Binder design problems on flagellar FliJ

The target is the flagellar FliJ protein of Muricomes intestini.

Target sequence: MKKIEHMTEEELNNQLKTIGEERENFERDMKKMQEAWEEENFKAARRYQRWEEMRERFSPEDTRMRNFINAHQNLMNAMKKRQQEISENAKTTYDKMQREWDMQEEDIFLQMCKLQEDRDKG

Starting minibinder: MSKSSLNLSGNITKKEALEFVKEIKKDLENALKILEITAPVSDNEKEKKAAKKLKKAAEEIIEELKK

Co-folded model of the target and the binder:
Amino acid sequence: MKKIEHMTEEELNNQLKTIGEERENFERDMKKMQEAWEEENFKAARRYQRWEEMRERFSPEDTRMRNFINAHQNLMNAMKKRQQEISENAKTTYDKMQREWDMQEEDIFLQMCKLQEDRDKG
Amino acid sequence: MSKSSLNLSGNITKKEALEFVKEIKKDLENALKILEITAPVSDNEKEKKAAKKLKKAAEEIIEELKK
């Protein structure tokens, strides 16, 4: 904030360009991450279905194997919950960064308006 | 003489069970990698402990199936 008040119009324009590039890069990375998660979830669904079919092929009396398979399923479900928490936290971070970028852009625009006013007076 | 055995249903062979447990072991190895990478942003110590215990169990079952 304070360093911006002593900048030239060219320096302010460069900062706006930098903020725009950071926003675009972050949005691109978030989109790529979401697409990768959707692809992995699609691939995983077929594996999970096959594993459930295999579970049914073991004797009900083979409690050791059934307990092992059930514990693995419980772990997969717990990891899915952790991933949802991570995704929610990433969204919160993104929303915060969007607000910070908006505030920086607004401040820069106000400084540019002031520079133009000063020029019009002189 | 066998000390322990798994009773397998007629719908699954020893070879099929072995490949299935190997597949689960590989999934647990991947899970451990994910849990290590995400540890700074997730309180996942319980999941990490469970994955390590299950990987050890998978290794024991694999060795028993090879007998």

All structures and binding effects here are model predictions, not experimental findings.

1. Problem: The starting design is the initial parent sequence. Binder Ile12, in the N-terminal loop, lies against target Met54, Arg57 and Phe58, and binder Glu16, in helix 1, forms a salt bridge with that arginine. Does I12D/E16M do anything to predicted binding? Solution: Yes, it greatly weakens it. Asp12 finds no steady partner, Met16 rests on Met54, and binder Asn11 loses Arg57. Giving up a nonpolar anchor and a salt bridge together probably loosens the loop.

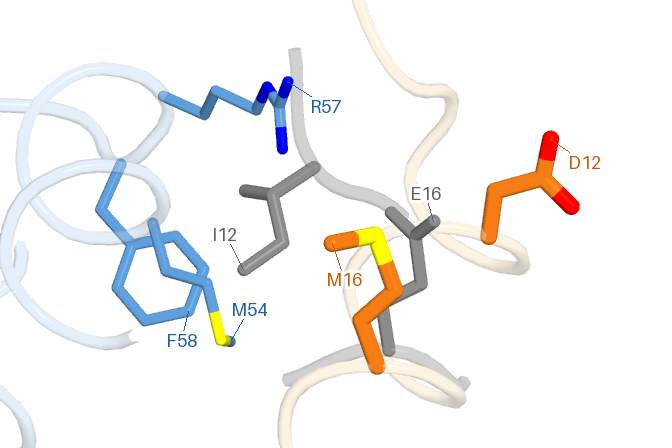
I12D/E16M beside target Met54, Arg57 and Phe58, with old side chains gray, new ones orange and target residues blue. Throughout, dashed lines are the polar contacts of just the one model drawn; a bond that most other predictions lack is treated as absent in the text.

2. Problem: Binder Leu8, in the same loop, touches target Phe58, while binder Glu16 pairs with target Arg57. Is L8K/E16D predicted to bind worse than the parent sequence? Solution: No, it is about equivalent. Lys8 makes no lasting contact, but Asp16 keeps the salt bridge. A shorter acid apparently serves, and Leu8 seems dispensable.

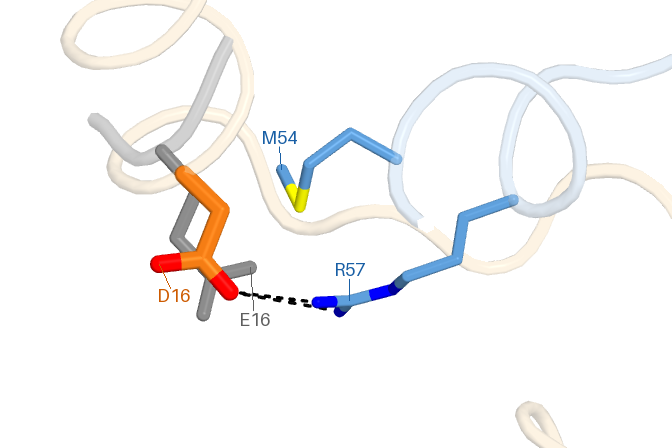
E16D beside target Met54 and Arg57.

3. Problem: Binder Leu8 meets target Phe58, and binder Thr13, also in the loop, has no steady partner. In helix 1, Asp27 leans on target Trp51 and hydrogen-bonds to target His72. What is the expected outcome of L8I/T13S/D27N? Solution: Predicted binding is comparable to that of the parent sequence. Ile8 only grazes the target, Ser13 stays free, and Asn27 keeps both interactions, so these appear not to need a charge.

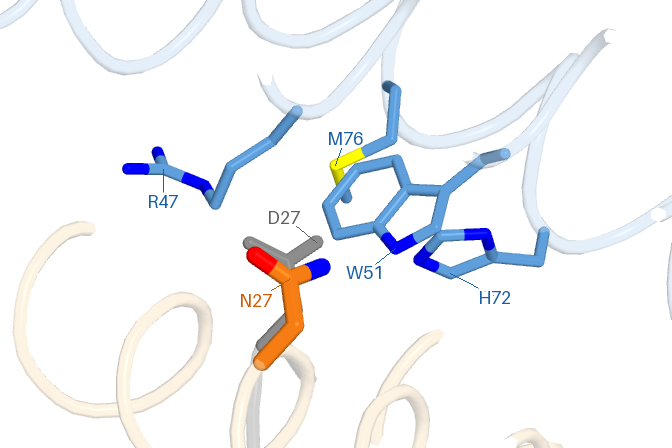
D27N among target Arg47, Trp51, His72 and Met76.

4. Problem: Binder Asn7, in the loop, brushes target Asp62, and Glu60, in helix 2, brushes target Arg64. Binder Asp27 engages target Trp51 and His72. What is the predicted effect of N7H/D27R/E60F on binding? Solution: Negative. Arg27 gains a salt bridge to target Glu40 but loses the His72 bond and crowds the like-charged target Arg47. Phe60 settles against Arg64, whose salt bridge to binder Glu64 disappears. Either disturbance could explain the decline.

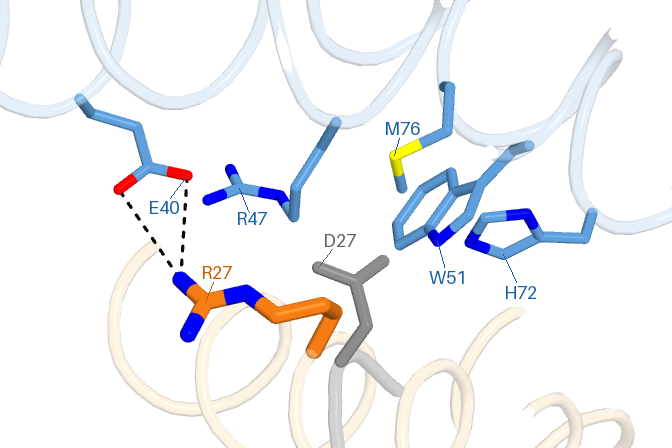
D27R among target Glu40, Arg47, Trp51, His72 and Met76.

5. Problem: Binder Ser9, in the loop, hydrogen-bonds to the backbone of target Arg57, and Ala31, in helix 1, touches target Met79. Would one anticipate a drop in predicted binding from S9T/A31M? Solution: No, comparable binding is predicted. Thr9 bonds to target Ser59 and Asp62 instead, and Met31 spreads over target Leu75, Met76 and Met79. Binder Leu54 loses Leu75, so the added bulk may merely redistribute packing.

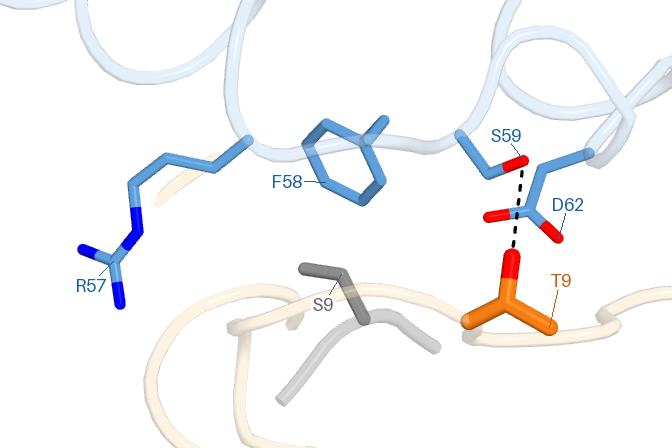
S9T beside target Arg57, Phe58, Ser59 and Asp62.

6. Problem: Binder Glu23, in helix 1, pairs with target Arg50 and both touches and hydrogen-bonds to target Trp51. Binder Ala50, in helix 2, grazes target Leu75. Does E23T/A50E raise predicted binding? Solution: It doesn't; predicted binding is flat. Thr23 keeps the Trp51 bond, and Glu50 reaches Leu75. The lost salt bridge may matter little, or a new one from binder Asp27 to target Arg47 may compensate.

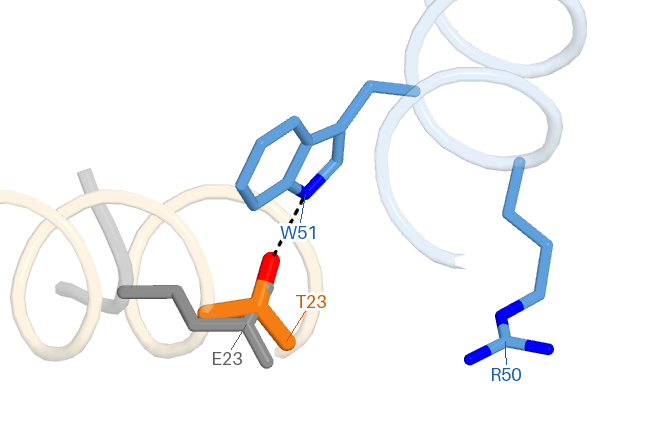
E23T beside target Arg50 and Trp51.

7. Problem: In helix 1, binder Asp27 engages target Trp51 and His72, and Leu35 touches target Met79. In the loop between the helices, binder Asp43 bonds through its backbone to target Arg82. Does D27N/L35I/D43N do anything to predicted binding? Solution: Not really, it's neutral. These contacts all survive, plausibly because the replacements resemble the originals and a backbone bond needs no particular side chain.

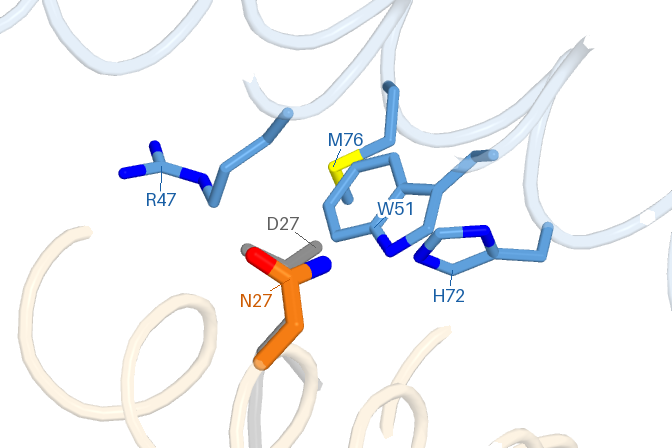
D27N with target Arg47, Trp51, His72 and Met76.

8. Problem: Binder Asp27 meets target Trp51 and His72, Ile34 in helix 1 rests on target Met79, and Ile61 in helix 2 rests on target Phe68. Is D27N/I34L/I61L predicted to bind worse than the parent sequence? Solution: No, it is better, and it becomes the new parent sequence. Leu34 switches to target Ala36, Trp37 and Glu40, and binder Ile37 and Thr38 pick up target Met33. Asn27 adds a bond to target Arg47, while Leu61 extends to target Arg64 and Met65. Since earlier D27N mutants are neutral, the leucines are the likelier contributors, perhaps by engaging more of the target's surface.

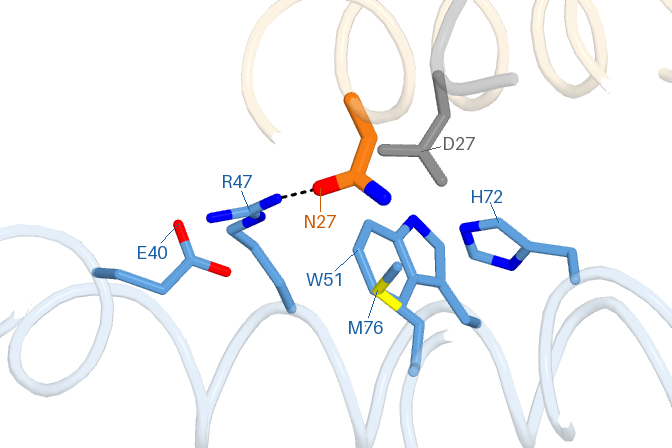
D27N among target Glu40, Arg47, Trp51, His72 and Met76.

9. Problem: Binder Ile37, late in helix 1, touches target Lys32 and Met33, and Asn44, in the connecting loop, skims target Arg82. What is the expected outcome of I37L/N44L? Solution: Predicted binding improves, and this mutant becomes the parent sequence. Leu37 keeps Met33, Leu44 lies against Arg82 and target Ile86, and binder Ser42 bonds to target Asn89. A nonpolar side chain at 44 may seat the loop more snugly, though neither mutation is tested alone.

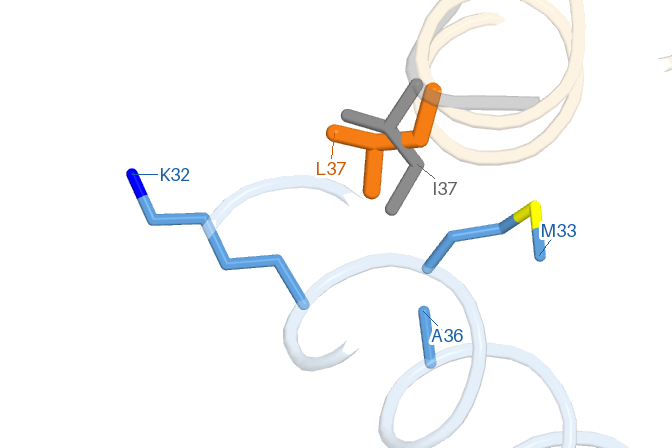
I37L beside target Lys32, Met33 and Ala36.

10. Problem: Binder Phe20, in helix 1, nestles among target Trp51, Met54, Phe58 and Ile69, while binder Ala50 grazes target Leu75. What is the predicted effect of F20N/A50L on binding? Solution: Neutral. Asn20 retains only Met54, and Leu50 meets Leu75. Binder Ile12, Glu23 and Ile24 gain packing nearby and may compensate, but the contacts do not fully explain why losing the ring costs so little.

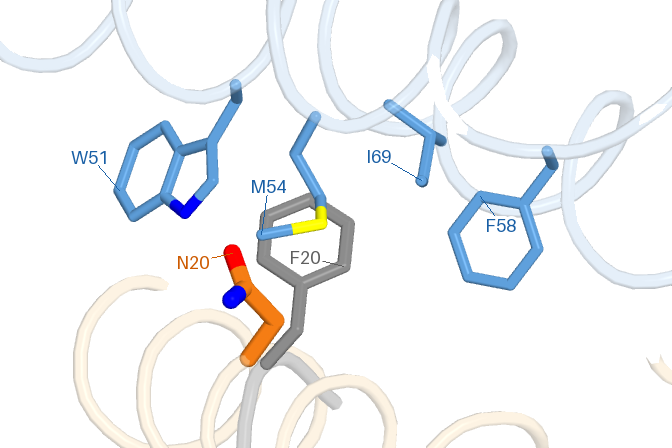
F20N among target Trp51, Met54, Phe58 and Ile69.

11. Problem: Binder Thr38, in helix 1, touches target Met33 and Ile86 and hydrogen-bonds to target Trp37. Binder Val41, in the connecting loop, sits among target Met30, Met33, Asn89, Ala90 and Thr93, and Glu60 brushes target Arg64. Would one anticipate a drop in predicted binding from T38I/V41A/E60Y? Solution: Yes, much weaker binding is predicted. Ile38 still meets Met33 and Trp37 but has no hydroxyl for the bond, Ala41 loses its hold, and Tyr60 remains peripheral. Binder Leu37 and Ser42 also let go, suggesting that this end depends on a close fit.

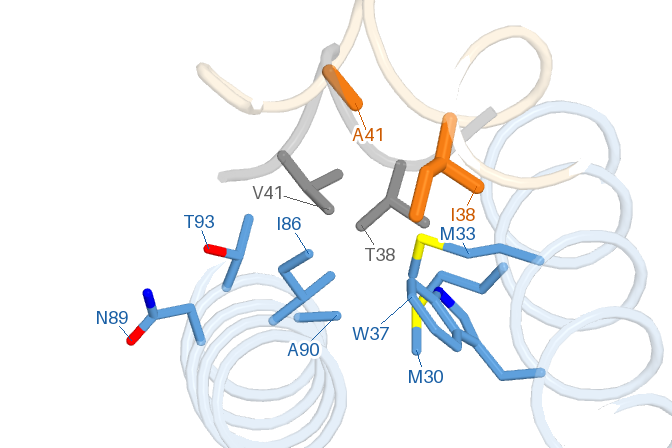
T38I/V41A among target Met30, Met33, Trp37, Ile86, Asn89, Ala90 and Thr93.

12. Problem: Binder Leu6, in the N-terminal loop, skims target Arg64 and Met65, and Leu34 lies against target Ala36, Trp37 and Glu40. Does L6I/L34A raise predicted binding? Solution: It doesn't; it lowers it sharply. Ile6 stays marginal, Ala34 has no steady contact, and binder Leu37 and Thr38 lose interactions too. Alanine is probably too short to support the packing around Trp37.

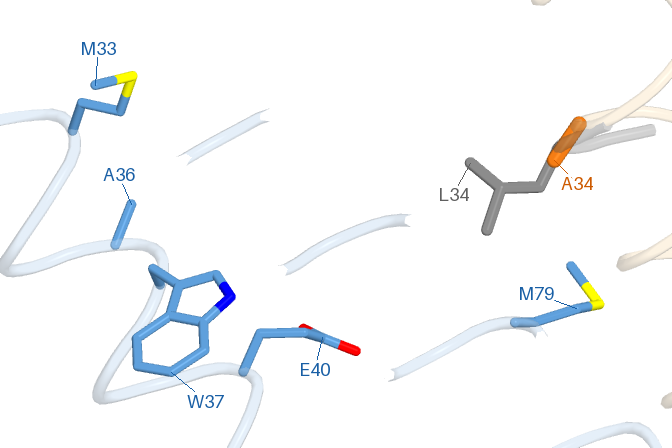
L34A among target Met33, Ala36, Trp37, Glu40 and Met79.

13. Problem: Binder Leu6 skims target Arg64 and Met65, Glu23 bonds to target Arg50 and Trp51, and Leu34 covers target Ala36, Trp37 and Glu40. Does L6Q/E23N/L34E do anything to predicted binding? Solution: Yes, it weakens it greatly. Gln6 comes free, Asn23 keeps only Trp51, and Glu34 merely grazes target Gln83. An acid probably suits a largely nonpolar patch beside Glu40 poorly. Both mutants lacking Leu34 suffer, although both also alter position 6.

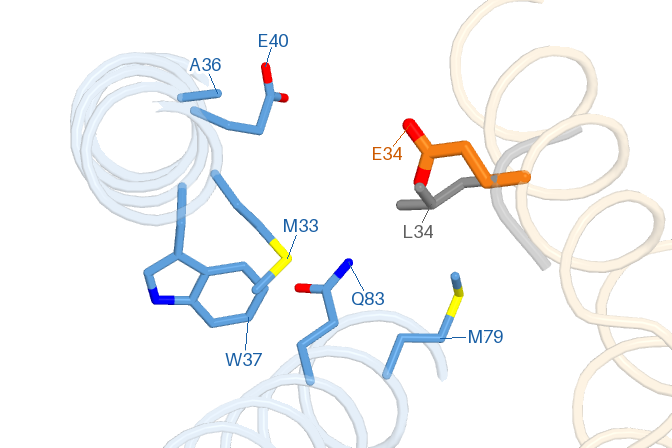
L34E among target Met33, Ala36, Trp37, Glu40, Met79 and Gln83.

14. Problem: Near the N-terminus, the backbone of binder Ser4 bonds to target Arg64. Binder Leu44 touches target Arg82 and Ile86, and Leu54, in helix 2, touches target Phe68, Ala71 and Leu75. Is S4P/L44M/L54V predicted to bind worse than the parent sequence? Solution: Yes, it is worse. Pro4 loses the bond, Met44 loses Ile86, and Val54 trades Leu75 for target His72. Binder Leu37, Thr38 and Val41 also shed contacts, so a shift around the connecting loop may be responsible.

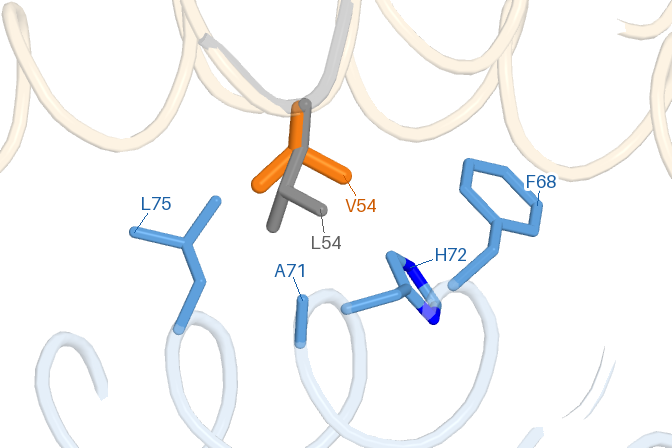
L54V beside target Phe68, Ala71, His72 and Leu75.

15. Problem: Binder Ser2, near the N-terminus, hydrogen-bonds to target Arg64, and Ala17, in helix 1, touches target Phe58. What is the expected outcome of S2M/A17T? Solution: Predicted binding is comparable to that of the parent sequence. Met2 has no steady partner, while Thr17 keeps Phe58 and adds target Met65. The terminal bond probably contributes little, and position 17 seems to have room to spare.

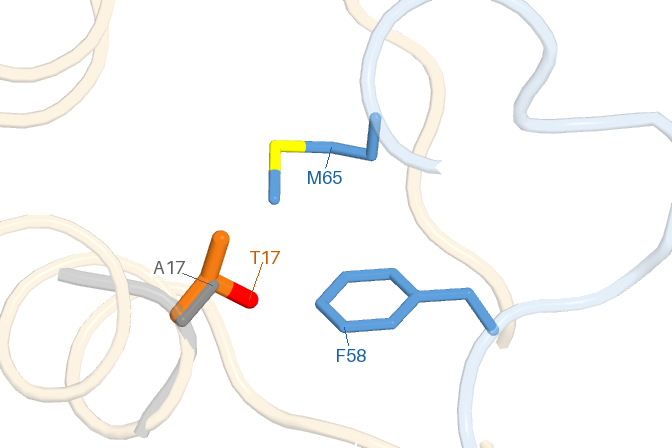
A17T beside target Phe58 and Met65.

16. Problem: Binder Leu37 touches target Met33, and Val41 sits between target Met30, Met33 and the helix bearing Asn89. Binder Glu47, in helix 2, lies along target Leu75 and Met79 and pairs with target Arg82. What is the predicted effect of L37F/V41T/E47R on binding? Solution: Negative, and strongly so. Phe37 and Thr41 have no steady contacts, Arg47 touches only target Ala78, and binder Leu34 loses its patch. Added bulk, added polarity or the reversed charge could each unseat this end.

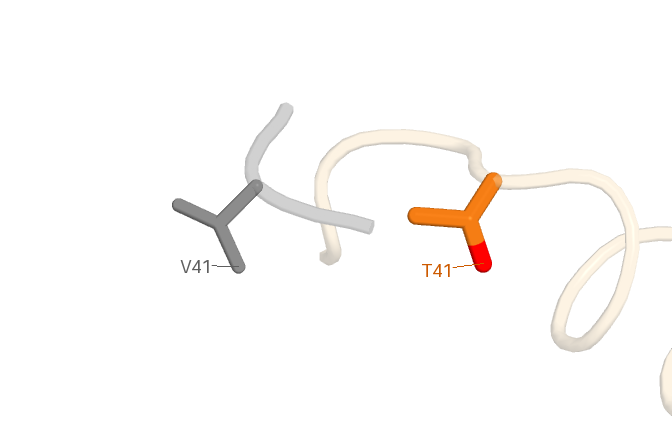
V41T, with the old binder laid onto the new pose and no target residue close enough to be drawn.

17. Problem: Binder Leu35 touches target Met79, Leu44 touches target Arg82 and Ile86, and Glu47 forms a salt bridge with Arg82. Would one anticipate a drop in predicted binding from L35Q/L44H/E47R? Solution: Yes, far weaker binding is predicted. Gln35 keeps Met79, His44 only grazes Arg82, and binder Arg47 brings a positive charge close to it. Both E47R mutants fare badly, which points to the lost salt bridge, though the accompanying mutations may share the blame.

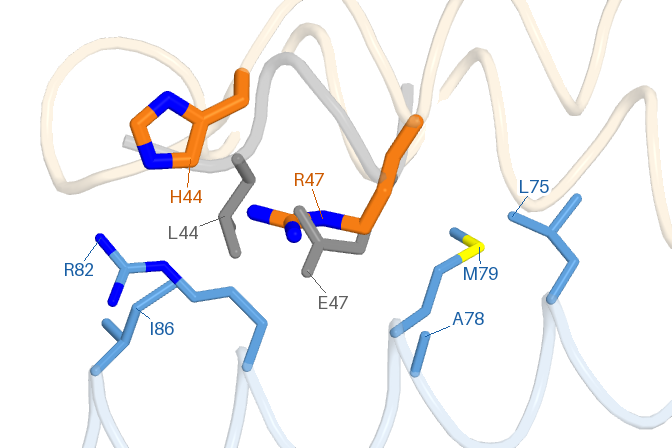
L44H/E47R beside target Leu75, Ala78, Met79, Arg82 and Ile86.

18. Problem: Binder Leu8 touches target Phe58, Glu23 bonds to target Arg50 and Trp51, and Leu65, late in helix 2, skims target Met65. Does L8K/E23N/L65F raise predicted binding? Solution: It doesn't; predicted binding is flat. Lys8 and Phe65 make no lasting contact, and Asn23 keeps the Trp51 bond. The Arg50 salt bridge again looks optional, which suggests that E23N is not behind the drop in mutant 13.

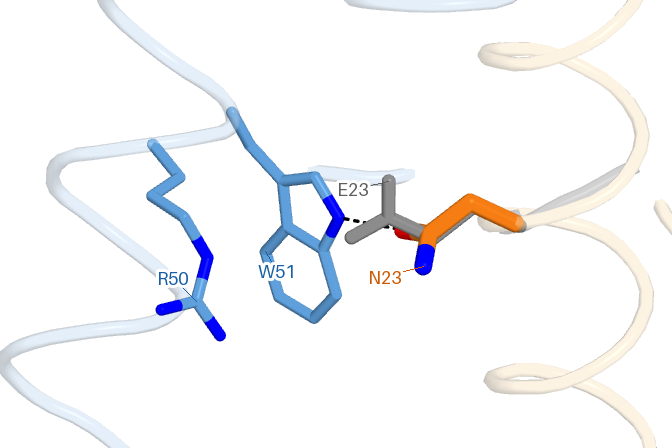
E23N beside target Arg50 and Trp51.

19. Problem: In helix 2, binder Leu61 lies against target Arg64, Met65 and Phe68, and binder Leu65 skims target Met65. Does L61A/L65I do anything to predicted binding? Solution: Not really, it's neutral. Ala61 only brushes Arg64, and Ile65 has no steady partner. Bulk at 61 seems unnecessary, leaving I34L the likeliest source of the gain in mutant 8.

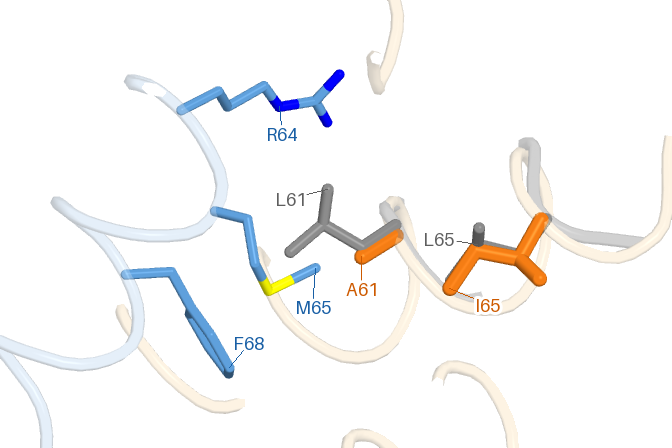
L61A/L65I beside target Arg64, Met65 and Phe68.

The best design is mutant 9, which carries D27N/I34L/I37L/N44L/I61L. It is predicted to bind far better than the starting design, with a confidently modelled interface.

Final sequence: MSKSSLNLSGNITKKEALEFVKEIKKNLENALKLLELTAPVSDLEKEKKAAKKLKKAAEELIEELKK

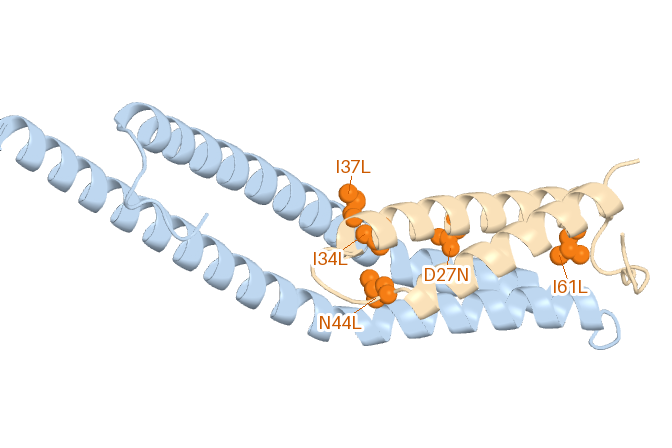
The whole final complex, with the target pale blue, the binder pale orange and side chains that differ from the start as orange spheres.

What does this target want from a binder? The predictions favor a close, mostly nonpolar fit at the end of helix 1 and in the connecting loop, although every mutant changes several residues, so individual roles are inferred. They favor leucine at binder position 34 against target Trp37, leucine at 37 against Met33, threonine at 38 to bond with Trp37, valine at 41 between the target helices, and leucine at 44 against Ile86. They also favor an acid at 47 facing target Arg82, a nonpolar residue at 12 with an acid at 16 around target Arg57, and asparagine or aspartate at 27 for target His72.

Binder positions 8, 23, 50, 61 and 65 look tolerant, as does position 20 in the one mutant that alters it. The predictions argue against arginine at 27 or 47, shrinking Leu34 or Val41 or making them polar, and giving up Ile12 and the acid at 16 together.